The target is a DUF2845 domain-containing protein from Pseudomonas, possibly just one domain of it.

Target sequence: MRKLSLSIALLLSATAAEASLRCDKGIASKGDRSIEVQAKCGEAVSRSLVGYTQNANGDQEFPIEEWVYGPRNGMYYYLTFQGGRLQRIDSKRGN

Starting antibody Fv, numbered sequentially along each chain: VH: EVQLVESGGGLVQPGGSLRLSCAASEFTISSYYMSWVRQAPGKGLEWVSVININGSTSYADSVKGRFTISRDSSKNTLYLQMNSLRAEDTAVYYCARMDKNIKFDYWGQGTLVTVSS VL: DIQMTQPPSPLFASVGDRVTITCRASQSIDYYLAWYQQKPGKAPKLLIYKATSLYSGVPSRFSGSGSETEFTLTISSLQPDDFATYYCQQLFKIPFTFGQGTKVEIK

Here is the predicted structure of the unmutated complex.
Amino acid sequence: MRKLSLSIALLLSATAAEASLRCDKGIASKGDRSIEVQAKCGEAVSRSLVGYTQNANGDQEFPIEEWVYGPRNGMYYYLTFQGGRLQRIDSKRGN
Amino acid sequence: EVQLVESGGGLVQPGGSLRLSCAASEFTISSYYMSWVRQAPGKGLEWVSVININGSTSYADSVKGRFTISRDSSKNTLYLQMNSLRAEDTAVYYCARMDKNIKFDYWGQGTLVTVSS
Amino acid sequence: DIQMTQPPSPLFASVGDRVTITCRASQSIDYYLAWYQQKPGKAPKLLIYKATSLYSGVPSRFSGSGSETEFTLTISSLQPDDFATYYCQQLFKIPFTFGQGTKVEIK
């Protein structure tokens, strides 16, 4: 099982997982609806479709979107939504 | 400018087959989600099928098992293979592009498929 | 499947009117909604995406609002070019269903 493991580790050394994101009007956490995140954190710098999730039959079901916030003290935050629900927050230093 | 040109429509008998093509210019079709959308005469729009960037496909229930969406990257062309055609498949068929902002921003002018005895 | 419901056609209006067209989803679609304009014999043209974003080149008299299940397309001052059929579409869940359309006709 050799892998990709080294390549993934190199990517992760540049990117960190976050449990939540503190925003002006609240804390964005896993499970939040996208409208709640927008109310707490304001408009994202960018939003892009990454893809659609697939069910057991391989059918495409719900959108996967990435929202970018920042820079905040040199950091950028990448919020991954699935079906309008926040699933993951990653951070990466800009510049 | 981005263009999509459908072709391959025509008159076909029930139970017959037809293959539609959609030639794309000024963008690479494999870099976008590509869809077929149809419109029966005097009726509204009905989404038919999509092929995503990774090649995965999905279909409306009304066509599942009979229609196959595909693409040929070397010809920058989208296809819809339609088998076991029925009268209710009579429509103008549009191809449309969906981008990362989740919008169908470019549409072809459509090709008419008539299924009739 | 997610059902999208629009007002019955036709909707009669005069040049200069403020026109609103509603679109209701049978379940929450978050903000994954687009609006299209279609004239006879022509392909649909995108107006609004992600519920509220104006597509490039679309006149600023068009706007979208709403989220979740209730959405509105507004034409602030109807122009002669705006007599057409308008469709909403959800892009939240496959199949990407459309509303049945609302035709705006001259009063």

All structures and outcomes here are computed rather than measured, with each effect judged by comparing how the modelled interfaces score.

## Candidate 1

What happens when the starting design, the current lead, takes heavy-chain p.Ser56Thr and p.Asp99Asn with light-chain p.Phe92Tyr? Predicted binding is weaker. In CDR-H2, Ser56 hydrogen-bonds to target Gln54 and Gln60, whereas Thr56 only rests against Gln60. Heavy-chain Asn99 loses a marginal touch on target Leu49, and light-chain Tyr92 keeps the contacts of phenylalanine. The lost hydrogen bonds may be the cost, though no substitution is tested alone.

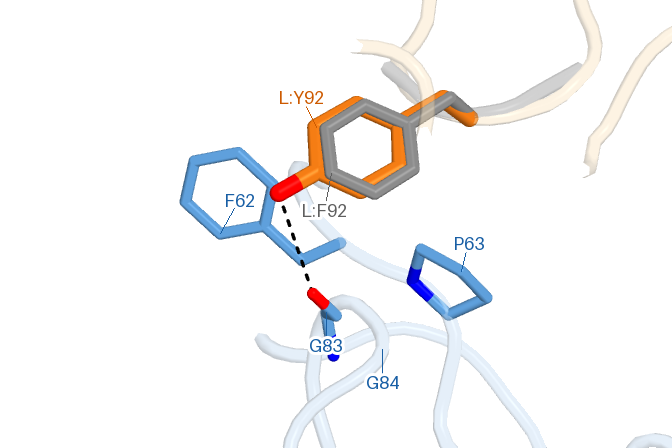
Light-chain p.Phe92Tyr beside target Phe62, Pro63, Gly83 and Gly84, with the old side chain gray, the new one orange and target residues blue. In every panel, a dashed line is a polar contact in that particular model; the description keeps to bonds found in a majority of the models.

## Candidate 2

How does heavy-chain p.Ser58Asn fare alongside light-chain p.Lys50Leu and p.Phe92Ile? The set is expected to hurt. Heavy-chain position 58 loses its hydrogen bond to the target Gln60 backbone, and uncharged light-chain Leu50 cannot keep the salt bridge to target Glu65. Light-chain Ile92 still meets target Phe62 and Pro63 but no longer reaches Gly83. Any of these losses could contribute.

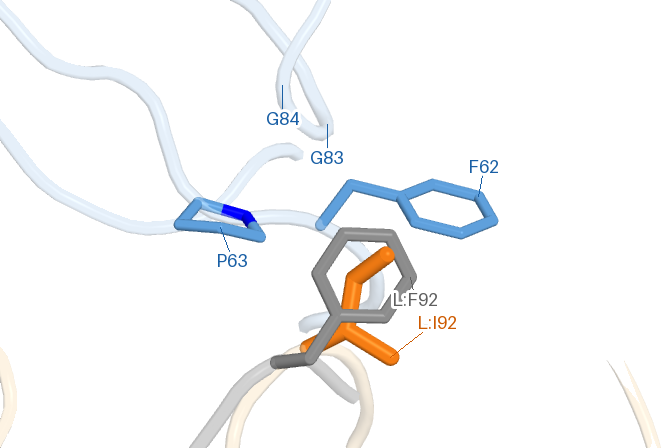
Light-chain p.Phe92Ile with target Phe62, Pro63, Gly83 and Gly84.

## Candidate 3

What about light-chain p.Lys50Asp with p.Lys93Asn? Predicted binding is far weaker. In the current lead, Lys50 pairs with target Glu65, and Lys93 lies against target Phe62. The variant cannot be placed reliably, so its contacts are unknown. An aspartate near that glutamate could be repelled, but this is only an inference.

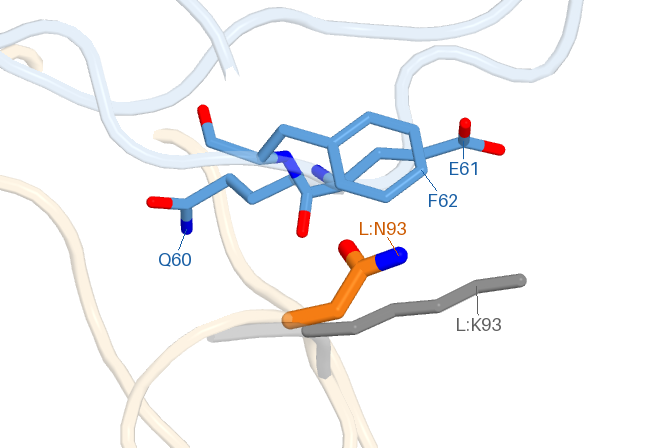
Light-chain p.Lys93Asn, laid onto the earlier design's pose, with target Gln60, Glu61 and Phe62.

## Candidate 4

Does light-chain p.Ile94Val, in CDR-L3, make a difference? It is predicted to be tolerated, with about the same result, and the current lead stays. Valine still sits against target Gln60, while its backbone hydrogen bond shifts from target Glu61 to Gln60. Being a shorter relative of isoleucine, it seems to do much the same job.

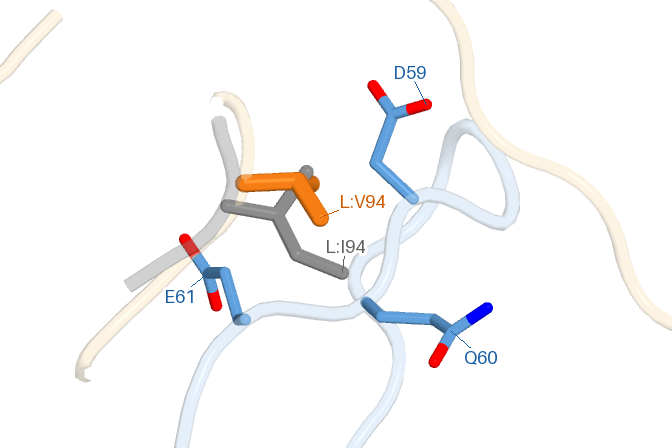
Light-chain p.Ile94Val with target Asp59, Gln60 and Glu61.

## Candidate 5

And if light-chain p.Ile94Leu comes with heavy-chain p.Val50Ser? The pair is predicted to destabilize the complex. Leu94 keeps contact with target Gln60 but loses the backbone hydrogen bond to target Glu61. Ser50 gives up a faint touch on Gln60, whose hydrogen bond with heavy-chain Asn52 gives way to one with heavy-chain Tyr33. Either substitution could be unsettling this region.

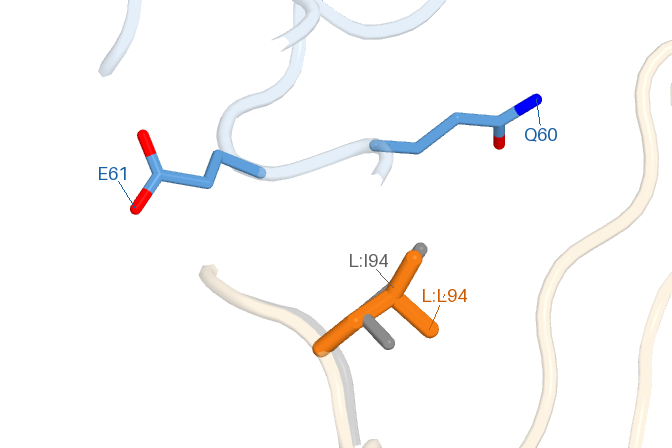
Light-chain p.Ile94Leu with target Gln60 and Glu61.

## Candidate 6

What follows from heavy-chain p.Ile102Gly plus light-chain p.Phe92Tyr and p.Ile94Pro? The combination is predicted to be severely damaging, and no trustworthy pose emerges. Glycine removes the CDR-H3 side chain that lies against target Leu49 and Glu65. Proline lacks a backbone NH, which could compromise the bond from light-chain position 94 to target Glu61. Both explanations are plausible, and a role for light-chain Tyr92 cannot be excluded.

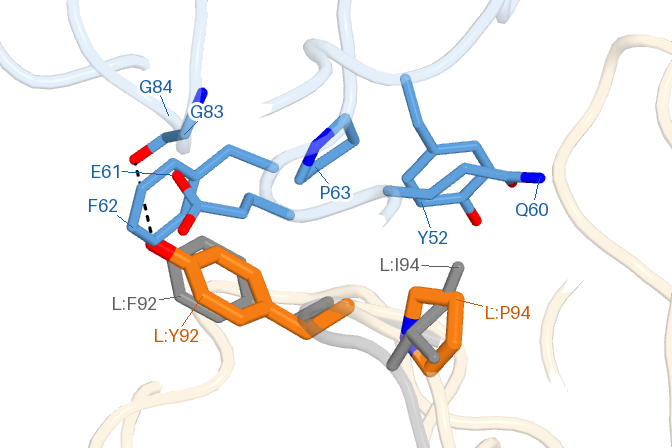
Light-chain p.Phe92Tyr and p.Ile94Pro with target Tyr52, Gln60 to Pro63, Gly83 and Gly84.

## Candidate 7

How does the interface respond to light-chain p.Phe96Leu? Predicted binding is essentially unchanged, so the current lead remains. Phe96 presses against target Tyr52, while leucine only grazes it. This ring contact appears dispensable, perhaps because heavy-chain Tyr33 and Met98 also meet Tyr52.

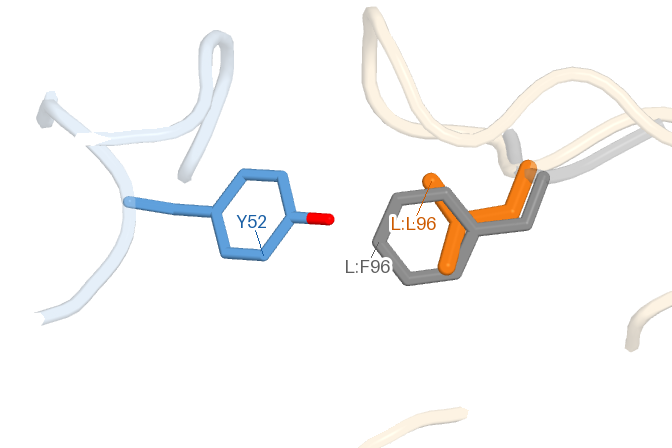
Light-chain p.Phe96Leu with target Tyr52.

## Candidate 8

What do heavy-chain p.Lys103Arg and light-chain p.Tyr32Gln do together? Predicted binding is stronger, and this becomes the current lead. Heavy-chain position 103 has no lasting target contact either way. In CDR-L1, Gln32 keeps the hydrogen bond to target Glu65 but drops the ring's packing on Pro63 and Glu65.

Nearby, light-chain Lys50 trades its Glu65 salt bridge for a hydrogen bond to the target Arg47 backbone. Light-chain Tyr31 gains contact with Arg47, and light-chain Ile94 with target Tyr52, to which light-chain Leu91 loses its hydrogen bond. The gain may reflect this resettling, but neither substitution can be credited alone.

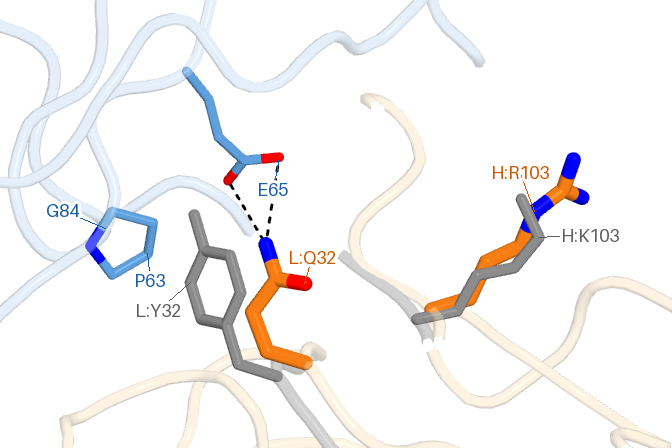
Light-chain p.Tyr32Gln and heavy-chain p.Lys103Arg, with target Pro63, Glu65 and Gly84.

## Candidate 9

Does light-chain p.Tyr55Glu, which adds a negative charge to CDR-L2, matter? The predicted effect is neutral, and it is not carried forward. Neither side chain makes steady contact with the target, which probably explains the indifference.

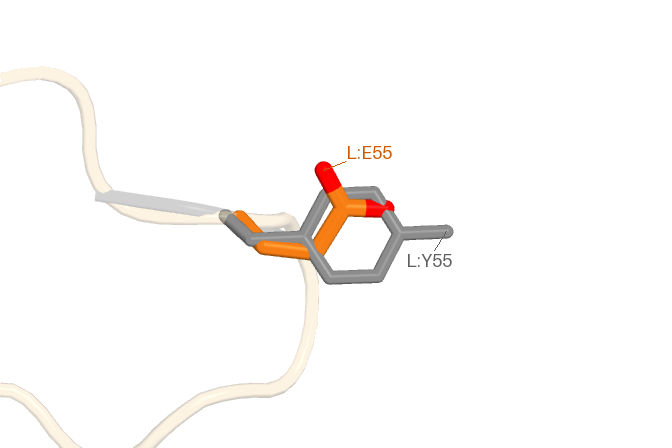
Light-chain p.Tyr55Glu, with no target residue close enough to draw.

## Candidate 10

What comes of light-chain p.Lys50Ser? It is predicted to be tolerated, without displacing the current lead. Lys50 hydrogen-bonds to the backbone of target Arg47 but also brings its positive charge near that arginine. Serine makes no steady contact, and light-chain Tyr31 leaves Arg47 too. Relief from repulsion may offset the lost contacts.

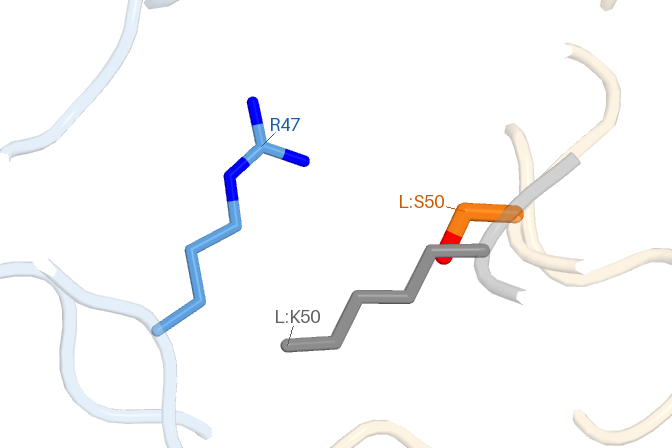
Light-chain p.Lys50Ser with target Arg47.

## Candidate 11

How do heavy-chain p.Tyr33Leu and p.Ile102Trp compare with the current lead? They are far inferior by the score. In CDR-H1, Tyr33 spans target Leu49 and Tyr52, whereas leucine reaches only Tyr52. Trp102 keeps contact with target Leu49 and Glu65 and adds Ser48. Poorer coverage at position 33 or awkward bulk at 102 could be responsible, but the contacts alone do not explain so large a drop.

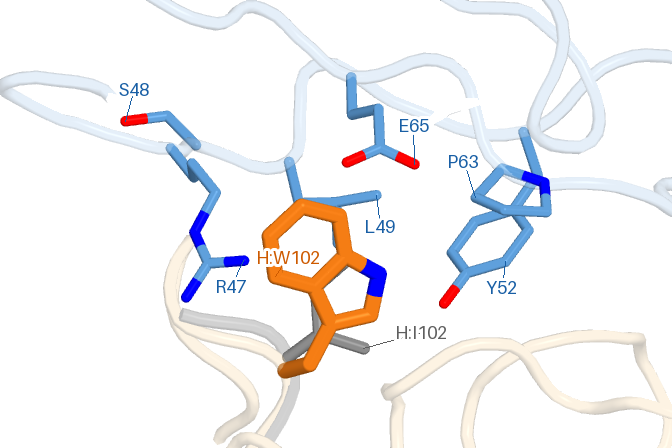
Heavy-chain p.Ile102Trp with target Arg47, Ser48, Leu49, Tyr52, Pro63 and Glu65.

## Candidate 12

What does heavy-chain p.Ser56Arg do on its own? It is predicted to stabilize the complex and joins the current lead. By this stage Ser56 only brushes target Gln60, while arginine lies against both target Gln54 and Gln60. No salt bridge appears, so the benefit probably comes from a long side chain reaching across the glutamines, which neither serine nor threonine covers in this way.

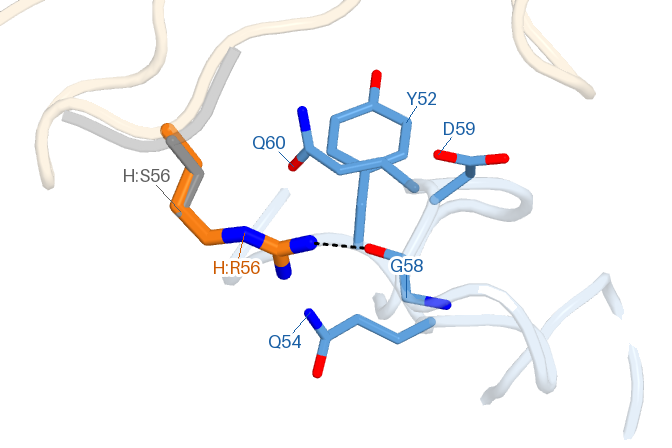
Heavy-chain p.Ser56Arg with target Tyr52, Gln54, Gly58, Asp59 and Gln60.

## Candidate 13

Is there any effect from light-chain p.Ser53Thr? Predicted binding stays about level, and the substitution is left behind. Neither residue engages the target from this CDR-L2 position. Light-chain Tyr31 loses contact with target Arg47, and the charge of light-chain Lys50 no longer sits close to it, changes that may be minor or may cancel.

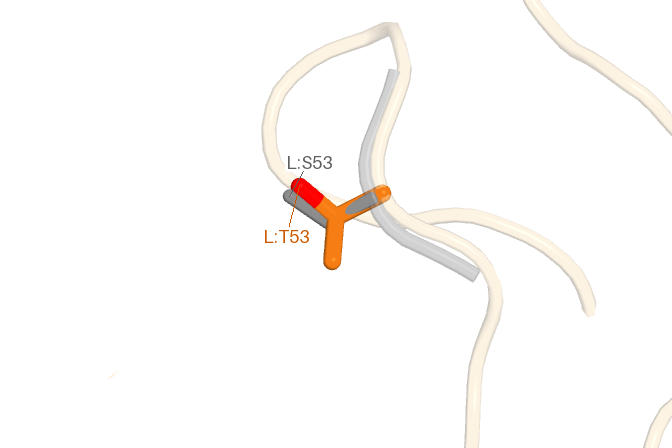
Light-chain p.Ser53Thr, with no target residue near enough to show.

## Candidate 14

What results from heavy-chain p.Thr57Ser and p.Lys100Leu with light-chain p.Ile94Phe? The trio is predicted to be advantageous, and all three enter the current lead. Heavy-chain position 57 only skims target Gln60, before and after. Heavy-chain Leu100 keeps the backbone hydrogen bond to target Leu49 and shifts its packing from target Ser48 to Leu49, a natural hydrophobic partner.

Light-chain Phe94 retains contact with target Tyr52 and Gln60 and the backbone bond to Glu61, and now packs against Glu61 too. Fuller packing over preserved backbone bonds is a reasonable explanation, though the individual shares are unknown.

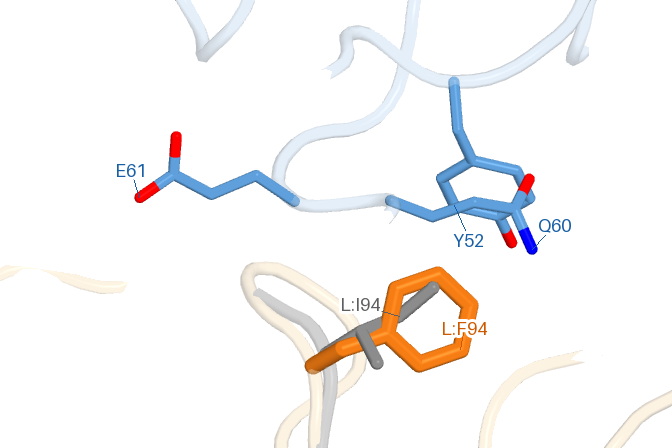
Light-chain p.Ile94Phe with target Tyr52, Gln60 and Glu61.

## Candidate 15

Where does heavy-chain p.Tyr33Ser with light-chain p.Phe94Leu take the design? Predicted binding is much weaker. Ser33 hardly reaches target Leu49 and Tyr52, both covered by the tyrosine. Leu94 keeps its backbone bond to target Glu61 but stops packing against it. Heavy-chain Asn52 picks up contact with target Tyr52 and light-chain Lys50 regains its salt bridge, yet these apparently cannot make up for removing the two rings.

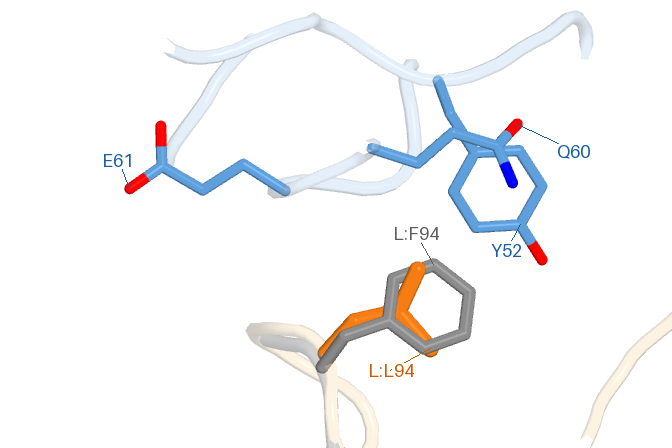
Light-chain p.Phe94Leu with target Tyr52, Gln60 and Glu61.

## Candidate 16

What does light-chain p.Lys50Leu do by itself? It is expected to hurt. Leucine loses the hydrogen bond to the target Arg47 backbone and scarcely touches that residue, and light-chain Tyr31 loses its Arg47 contact. Serine gave up the same contacts without penalty, so those losses are not a sufficient explanation. A bulky nonpolar group may simply suit these charged surroundings poorly.

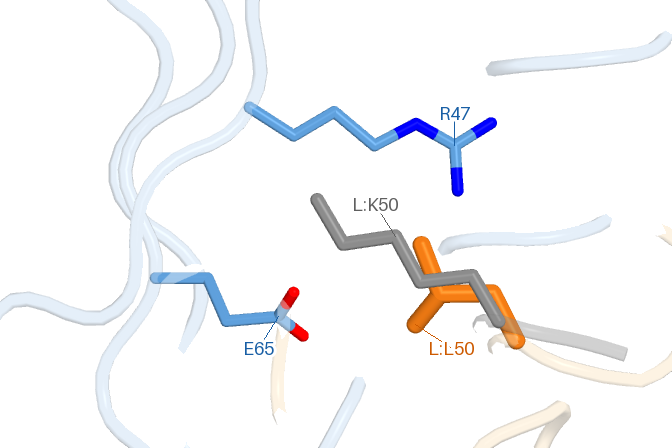
Light-chain p.Lys50Leu with target Arg47 and Glu65.

## Candidate 17

How does the complex take heavy-chain p.Tyr33Arg with light-chain p.Tyr31Phe? The pair is predicted to destabilize it greatly, leaving no dependable pose. Light-chain Tyr31 lies against target Arg47 and Trp67 and hydrogen-bonds to Glu65 and Trp67, and phenylalanine has no hydroxyl for such bonds. Heavy-chain Arg33 would put a charge where a ring covers target Leu49 and Tyr52. Either change could be costly.

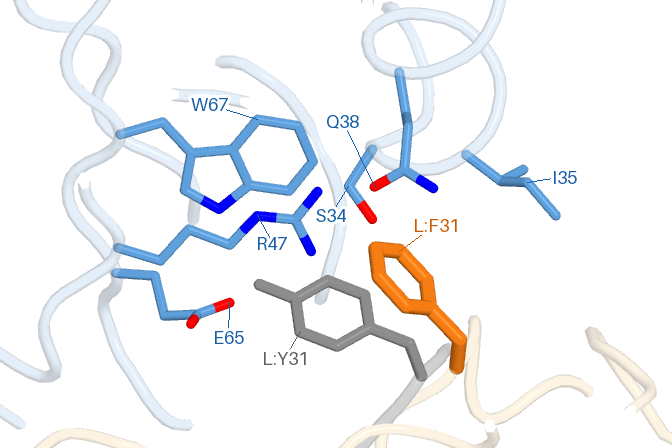
Light-chain p.Tyr31Phe with target Ser34, Ile35, Gln38, Arg47, Glu65 and Trp67.

## Candidate 18

What if heavy-chain p.Leu100Lys is combined with light-chain p.Phe92Leu and p.Phe94Ile? The result is markedly inferior by the score. Heavy-chain Lys100 and light-chain Ile94 restore earlier residues, giving up packing on target Leu49 and Glu61 respectively while keeping their backbone bonds. Light-chain Leu92 retains target Gly83 but loses Phe62 and Pro63. Thinner packing across these sites probably outweighs the return of the salt bridge between light-chain Lys50 and target Glu65.

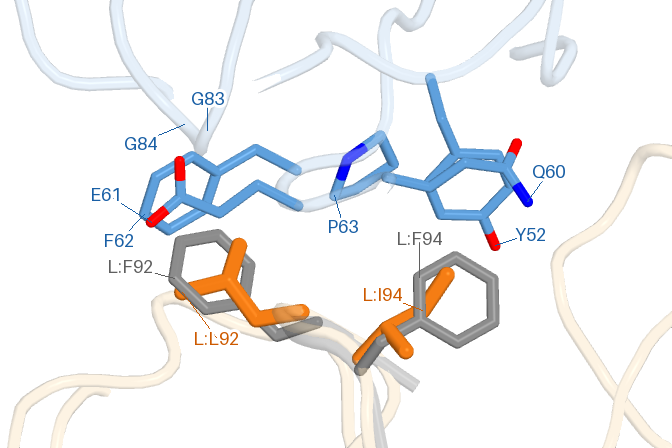
Light-chain p.Phe92Leu and p.Phe94Ile with target Tyr52, Gln60 to Pro63, Gly83 and Gly84.

## The resulting design

Candidate 14 is the best overall, with a confidently modelled interface and far stronger predicted binding than the start. It carries heavy-chain p.Ser56Arg, p.Thr57Ser, p.Lys100Leu and p.Lys103Arg, and light-chain p.Tyr32Gln and p.Ile94Phe.

Its sequence: VH: EVQLVESGGGLVQPGGSLRLSCAASEFTISSYYMSWVRQAPGKGLEWVSVININGRSSYADSVKGRFTISRDSSKNTLYLQMNSLRAEDTAVYYCARMDLNIRFDYWGQGTLVTVSS VL: DIQMTQPPSPLFASVGDRVTITCRASQSIDYQLAWYQQKPGKAPKLLIYKATSLYSGVPSRFSGSGSETEFTLTISSLQPDDFATYYCQQLFKFPFTFGQGTKVEIK

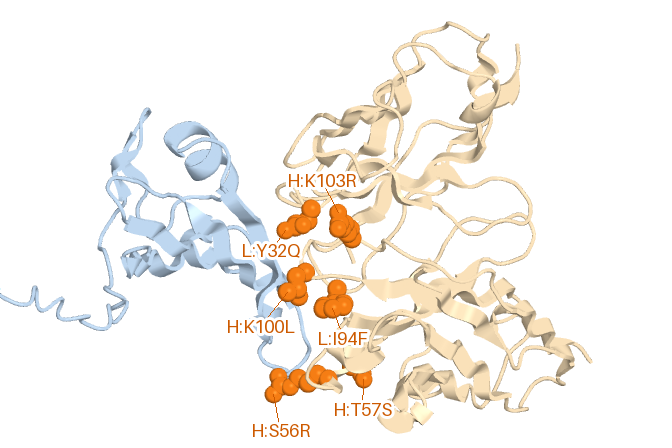
The whole final complex, with the target pale blue, the binder pale orange and side chains that differ from the start as orange spheres.

## What this target wants

The predictions favor hydrophobic and aromatic cover over the target's strands. Heavy-chain Tyr33, Leu100 and Ile102 gather around target Leu49, and Tyr33 extends to Tyr52. Light-chain Phe92 meets target Phe62, Pro63 and Gly83, while light-chain Phe94 spans Tyr52, Gln60 and Glu61. Backbone hydrogen bonds from heavy-chain position 100 to target Leu49 and from light-chain position 94 to target Glu61 accompany this packing.

Around the polar target residues, the favored design uses heavy-chain Arg56 to reach Gln54 and Gln60, the only gain traced to a single substitution. Heavy-chain Asn52 and Ser58 hydrogen-bond to target Gln60, and light-chain Tyr31 and Gln32 to target Glu65. Light-chain position 50 accepts lysine or serine, and its salt bridge appears optional. Light-chain positions 53, 55 and 96 tolerate the changes tried.

The predictions argue against leucine at light-chain position 50. With less certainty, because these changes come in combinations, they also disfavor replacing heavy-chain Tyr33 or Ile102, replacing light-chain Phe92 or Tyr31, shrinking light-chain Phe94, and placing aspartate at light-chain position 50 or proline at light-chain position 94.